Biochemist: The target is a thioesterase family protein from Streptomyces. Its sequence: MTSADSDAPVGVYEVVAVHFEDLDAYGMVHHNKYPFLFERAFNGYLIRKGFSFGRASGSPAEMLQVVRSMEVTYDVPITRLGEIHVQFWLEHVGRSSFTYKFVIWSADRATVHARGTRAMVNLDAVTLRPAPLTPDLLEFSRPLMSDDLLAALEAMKAGG

The starting design, a 64-residue minibinder: SDDYLIMNIPREDLPLVKEFLRRRKLRFRVFGERKKKAVVVVFFEDGEFSFTFLSELEEFLREN

In silico complex, binder last:
Amino acid sequence: MTSADSDAPVGVYEVVAVHFEDLDAYGMVHHNKYPFLFERAFNGYLIRKGFSFGRASGSPAEMLQVVRSMEVTYDVPITRLGEIHVQFWLEHVGRSSFTYKFVIWSADRATVHARGTRAMVNLDAVTLRPAPLTPDLLEFSRPLMSDDLLAALEAMKAGG
Amino acid sequence: SDDYLIMNIPREDLPLVKEFLRRRKLRFRVFGERKKKAVVVVFFEDGEFSFTFLSELEEFLREN
Repeated sequence: MTSADSDAPVGVYEVVAVHFEDLDAYGMVHHNKYPFLFERAFNGYLIRKGFSFGRASGSPAEMLQVVRSMEVTYDVPITRLGEIHVQFWLEHVGRSSFTYKFVIWSADRATVHARGTRAMVNLDAVTLRPAPLTPDLLEFSRPLMSDDLLAALEAMKAGG
Repeated sequence: SDDYLIMNIPREDLPLVKEFLRRRKLRFRVFGERKKKAVVVVFFEDGEFSFTFLSELEEFLREN
């Protein structure tokens, strides 16, 4: 699969419903709700794909995923109830961290409502210090990675 | 062992990203240079977390 002009799909799209309680007094989704819209999409994706943080491994040594930072740019207010489409992918992968980028689209994907990033850190749940991303989490996250990002990650694992 | 960060970088930004990394004397590798986004792996000594690094890189790109 080699092409100088490849337009490979970026990440995944998840459908999220905007509910009445998401609207503010102006009939718009409050700016503070946009991180939750991404969170609903992200968690829905994880659940749909069967990923479980913590005890899924049967090991007492558990990992904790925490948000280190979140940035949102508000392009066009969401003023309709119903579905929106949240697109997200991994932009950066560190030894202990993921940086997600996301785009919140209208249902017909003709309008960008918002764009943003969410930086997450994998922590050892006992020490609360950064710990390497687990093999299971990395494998689970492959659909969010470009082919070149995957190749680079594999090269890092082989190089020790 | 070394710490690292793997980044998707818009191809048009790659020259400036390389300049930024060189100024900081950081080792790096580049993948996918023919694509719209290149992938850059940066290596860090001492396991330093890279989020401050990312903010500084973004500011550098914005200024240049």

Where does it sit?

Structural biologist: Its first strand pairs with the target strand running from Glu91 toward Arg95, and its sheet covers the target helix from Asp148 to Met156. All structures and outcomes here are computed, not measured.

Biochemist: What's the verdict on L5Q+F49Y?

Structural biologist: Unfavourable, with weaker predicted binding. Binder Leu5, on the first strand, grazes target His92, Val93 and Gly94, while loop residue Phe49 brushes target Ser97. Both become more polar, but with no reliable pose for the variant, the cause is unclear.

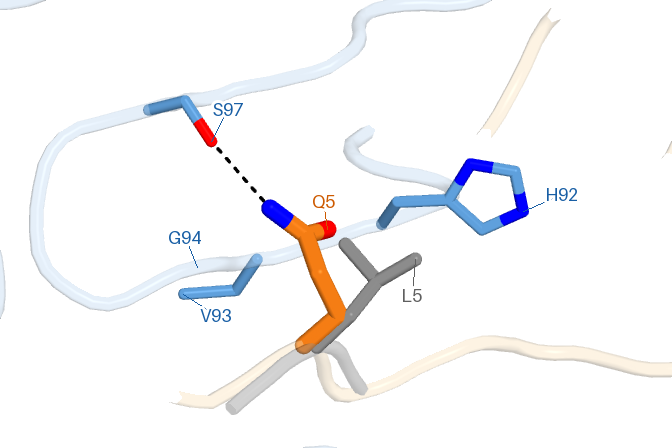
L5Q near target His92, Val93, Gly94 and Ser97, with the old side chain gray, the new one orange and target residues blue. Throughout, dashed lines are the polar contacts of just the one model drawn; the discussion ignores those that don't recur across predictions.

Biochemist: If we make L5F+R34H+F49L, do we lose affinity?

Structural biologist: Yes, predicted affinity falls. Binder positions 5 and 49 stay hydrophobic, and loop residue Arg34 has no stable contact to lose. The variant can't be placed confidently, and the old contacts don't explain why.

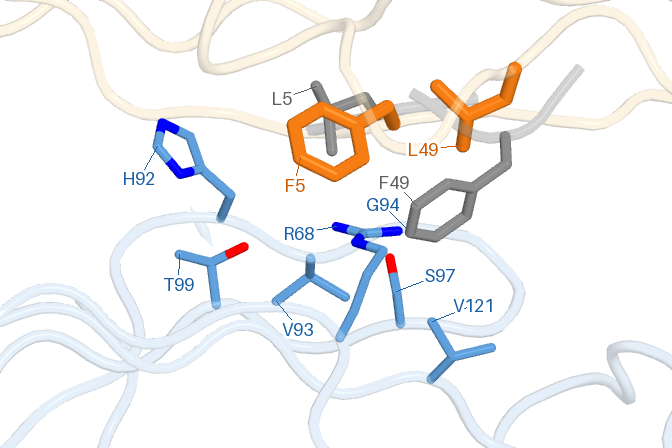
L5F and F49L amid target His92, Val93, Gly94 and Ser97.

Biochemist: Would ordering L5H+L54N give me a better binder than I have now?

Structural biologist: No, a far worse one is predicted, with no dependable pose. Binder Leu54, on the second helix, rests against target His92. A polar asparagine may spoil that packing, though His5 could also be responsible.

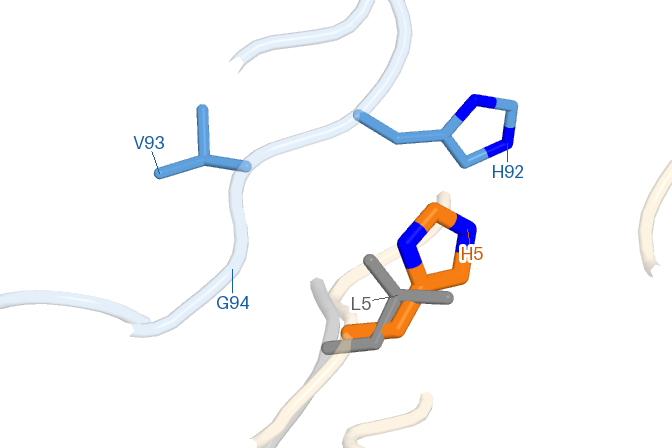
L5H beside target His92, Val93 and Gly94.

Biochemist: What's the verdict on L5F+R29Y+V41D+F43W?

Structural biologist: Very unfavourable in the prediction, and the pose is uncertain. Binder Arg29 has no lasting contact, but Val41 and Phe43, on the third strand, lie against target Met156. Burying aspartate's charge there is a plausible cost, though it isn't tested alone.

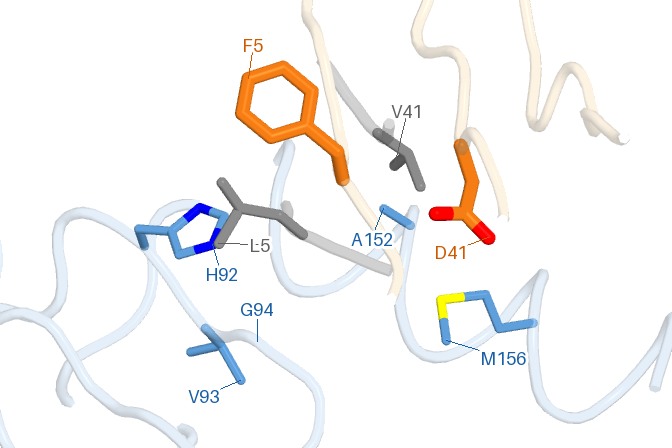
L5F and V41D with target His92, Val93, Gly94, Ala152 and Met156.

Biochemist: If we make Y4W, do we lose affinity?

Structural biologist: No, we're predicted to gain it. Binder Tyr4 touches target Gly94, Arg95 and Met156 and forms a backbone hydrogen bond with Arg95. Tryptophan keeps all that and also reaches target Val93 and Leu153, so its larger ring probably fills the hydrophobic space between strand and helix better. This becomes the current lead.

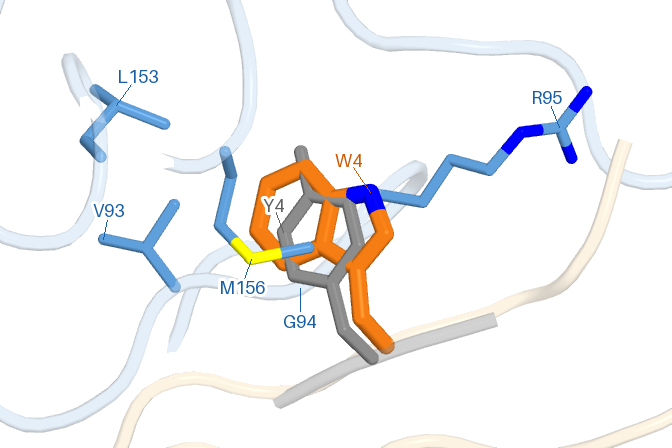
Y4W among target Val93, Gly94, Arg95, Leu153 and Met156.

Biochemist: Would ordering N8S+K36H improve on that?

Structural biologist: Yes, it's predicted to bind better. On the first strand, binder Ser8 keeps Asn8's backbone bonds to target Glu91 and His92 but drops a further bond to Glu91's backbone. Loop position 36 makes no steady contact either way. Binder Arg34 replaces Lys35 as the salt-bridge partner of target Asp148, while binder Asp3 loses its bridge to target Arg95. These trades don't clearly explain the gain, but both substitutions carry forward.

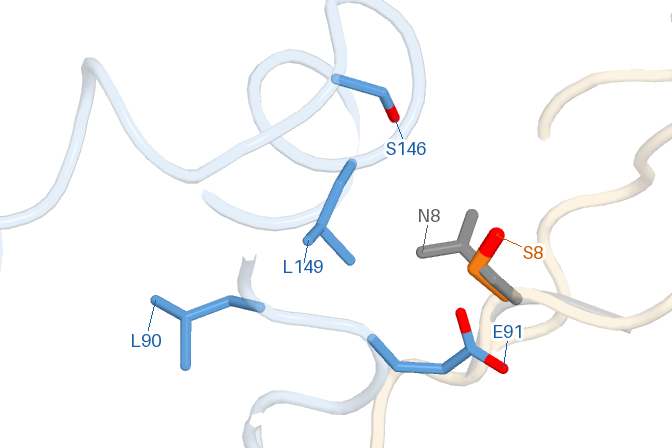
N8S near target Leu90, Glu91, Ser146 and Leu149.

Biochemist: What's the verdict on D3M+L5Q+M7H+R34L?

Structural biologist: Strongly unfavourable, with much weaker predicted binding and no trustworthy pose. Binder Asp3 sits against target Arg95, Met7 against target His92, and Arg34 pairs with target Asp148. Removing those complementary charges may hurt, but Gln5 and His7 are suspects too.

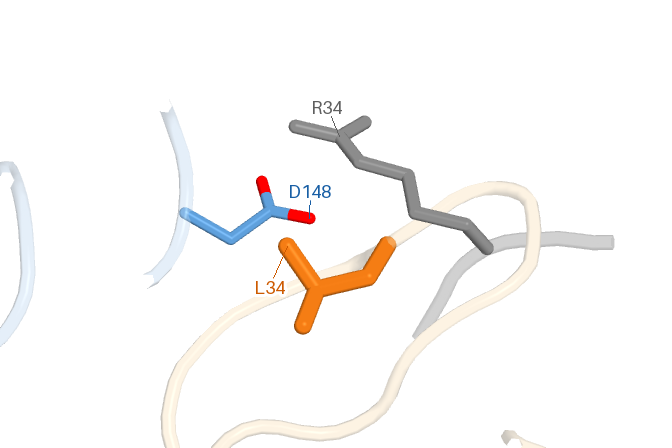
R34L beside target Asp148.

Biochemist: If we make S1Y+D3Y+L5Y+F31W, do we lose affinity?

Structural biologist: Yes, predicted affinity falls sharply. Binder Tyr5 hydrogen-bonds to target His92 and Thr99, and Trp31, on the second strand, adds target Ala151 to Phe31's contacts with Ala152 and Ala155. However, Tyr1 and Tyr3 hardly engage target Arg95, and binder Ser8 loses its bond to His92. New contacts don't guarantee a better design.

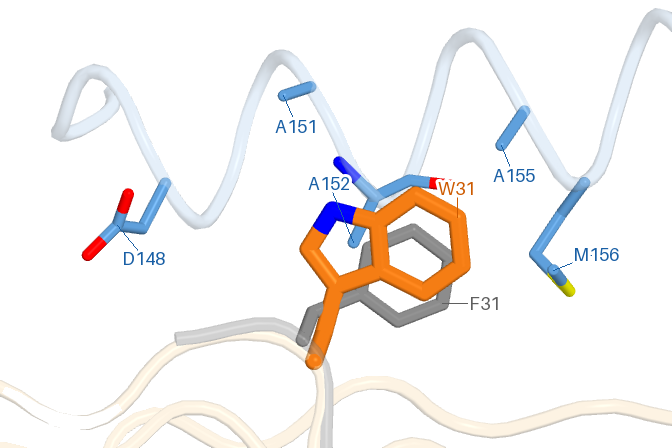
F31W over target Asp148, Ala151, Ala152, Ala155 and Met156.

Biochemist: Would ordering L5P+S8T+F31L get me a better binder?

Structural biologist: No, a much worse one by prediction, without a convincing pose. Proline lacks a backbone NH and may distort the binder's pairing strand. Thr8 adds branching beside target Glu91, and Leu31 offers the target helix less surface than phenylalanine, so the blame can't be assigned.

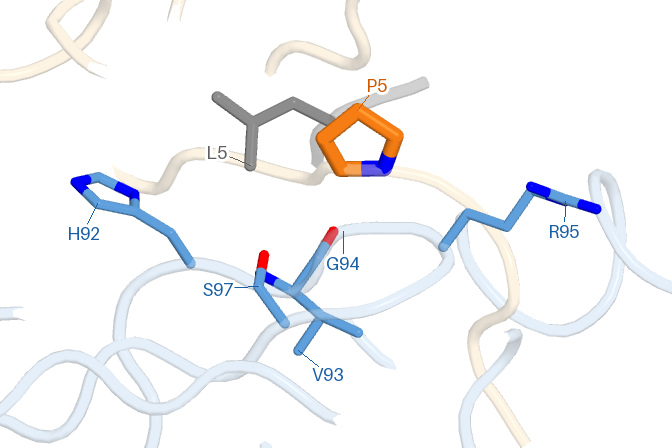
L5P, laid onto the earlier design's pose, near target His92, Val93, Gly94 and Arg95.

Biochemist: What's the verdict on L5P+K37R+F51W+L54F?

Structural biologist: Predicted binding is far weaker, and again no pose is reliable. Besides the proline, larger rings replace binder Phe51, a loop residue against target Arg68, Val121 and Pro130, and Leu54, against target His92. Crowding is possible. Arg37 retains the charge that Lys37 offers target Glu91.

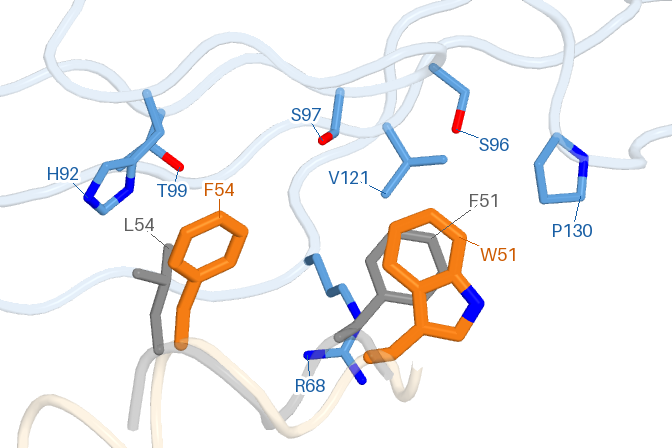
F51W and L54F with target Arg68, His92, Val121 and Pro130.

Biochemist: If we make K37R alone, do we lose affinity?

Structural biologist: No, predicted affinity is about the same. On the binder's third strand, arginine preserves the salt bridge to target Glu91 and also touches target Asp5, while binder Ser8's bond to target His92 disappears. Either positive residue seems to serve, and the current lead stays.

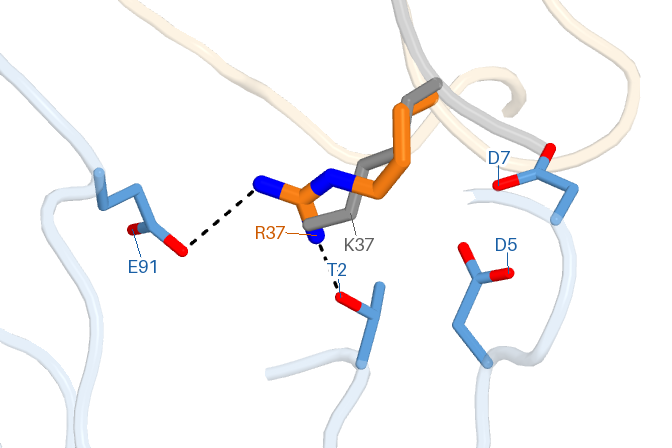
K37R with target Thr2, Asp5, Asp7 and Glu91.

Biochemist: Would ordering L5V give me a better binder?

Structural biologist: No, a far worse one is expected. Valine settles against target Gly94 only, where leucine skims His92 through Gly94, and binder Trp4 loses target Val93. Although valine generally suits strands, it may be too short to cover this surface.

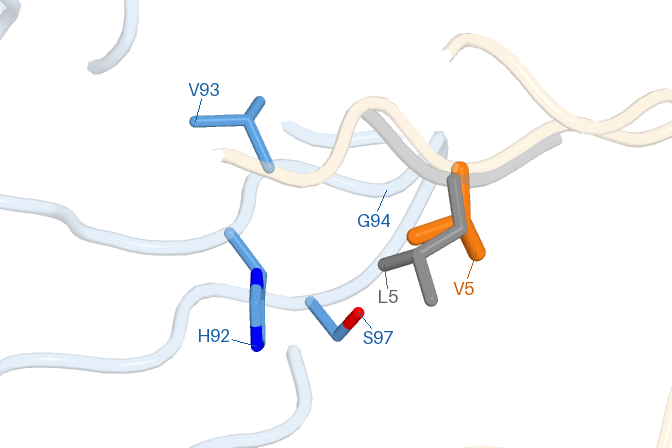
L5V beside target His92, Val93, Gly94 and Ser97.

Biochemist: What's the verdict on P10K+R23E+G32A?

Structural biologist: Favourable: predicted binding improves. Binder Ala32, on the second strand, meets target Asp148, which glycine only grazes, and binder Phe51 shifts from target Pro130 toward Ser97 and Ala119. Positions 10 and 23, on the first strand and first helix, have no steady target contact before or after. The added methyl may help, as may replacing glycine and proline in strands, but nothing is isolated. All three join the current lead.

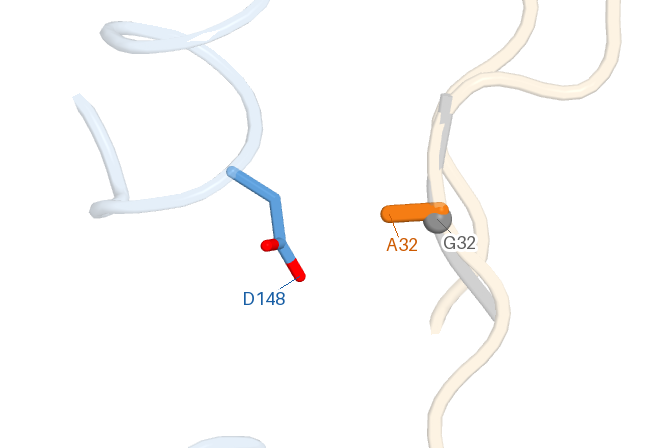
G32A next to target Asp148.

Biochemist: If we make L5W+M7I+K37R+V41T, do we lose affinity?

Structural biologist: No, the prediction is a gain. Binder Trp5 lies across target His92, Val93, Gly94 and Ser97, much more fully than leucine. Ile7 keeps the contact with target His92, Thr41 the one with target Met156, and Arg37 restores a faded salt bridge to target Glu91. Backbone bonds also form from binder Ser8, Lys35 and Phe51 to target His92, Asp7 and Arg68, respectively. The broad indole may suit this surface, but the credit belongs to the set, which carries forward.

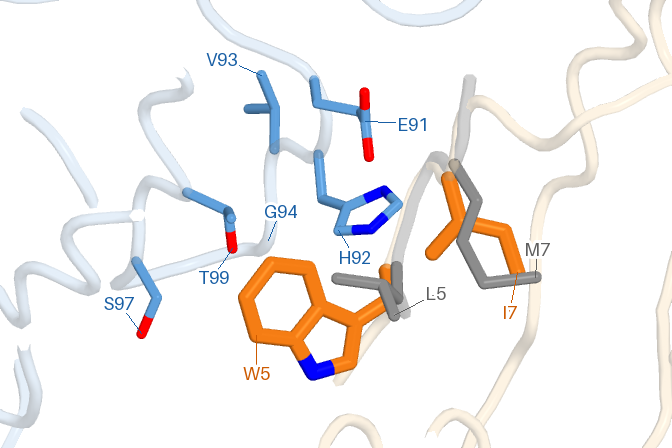
L5W and M7I along target Glu91, His92, Val93, Gly94 and Ser97.

Biochemist: Would ordering D2E+R29K+R34M+F43N give me a better binder?

Structural biologist: No, it's predicted to be far worse. Binder Met34 still touches target Asp148 but loses arginine's salt bridge and its contact with target Asp7. Asn43 scarcely reaches target Met156, which phenylalanine covers. Those losses look likelier causes than the conservative swaps at positions 2 and 29, whose contacts don't change.

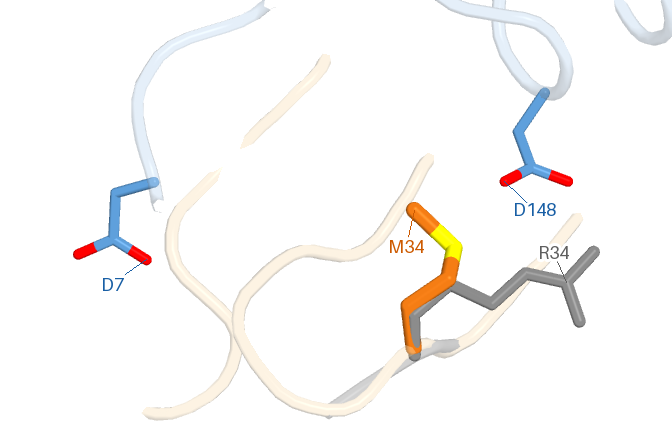
R34M near target Asp7 and Asp148.

Biochemist: What's the verdict on F31M?

Structural biologist: Neutral. Predicted binding is essentially unchanged. Binder Met31 keeps target Ala152 but gives up Ala151, while binder Ile6 picks up target Met156. A flexible hydrophobic chain apparently does as well as the ring, and Phe31 stays.

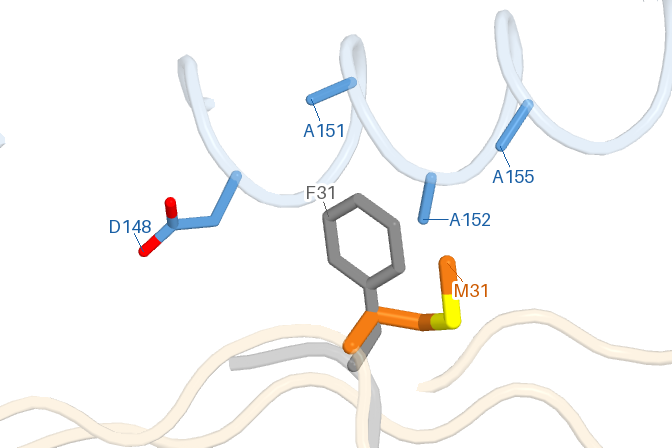
F31M over target Asp148, Ala151, Ala152 and Ala155.

Biochemist: Which design is best overall?

Structural biologist: The one carrying Y4W+L5W+M7I+N8S+P10K+R23E+G32A+K36H+K37R+V41T. It's predicted to bind far better than the start, with a confidently modelled interface. Its sequence: SDDWWIISIKREDLPLVKEFLRERKLRFRVFAERKHRAVVTVFFEDGEFSFTFLSELEEFLREN

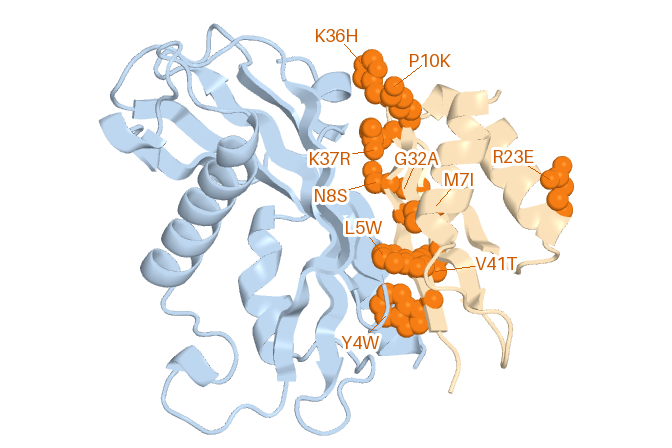
The final complex, with the target pale blue, the binder pale orange and side chains that differ from the start as orange spheres.

Biochemist: So what does this target want from a binder?

Structural biologist: The predictions favor a strand whose positions 4, 6 and 8 make backbone bonds to target Arg95, Val93 and Glu91. Tryptophan at binder position 4 is the best-isolated gain. Tryptophan at 5 succeeds in combination, whereas valine alone, and every combination with glutamine, histidine, phenylalanine, tyrosine or proline there, fares worse.

They also favor hydrophobic cover from binder Ile6, Phe43 and either phenylalanine or methionine at 31 on the target helix, from Ile7 and Leu54 on target His92, and from Phe51 near target Arg68. Charges pair up around that: binder Asp3 with target Arg95, Arg34 with target Asp148, and lysine or arginine at 37 with target Glu91.

On the weaker evidence of combined substitutions, avoid proline in the pairing strand, an uncharged residue at 34, aspartate at 41, and asparagine at 43 or 54.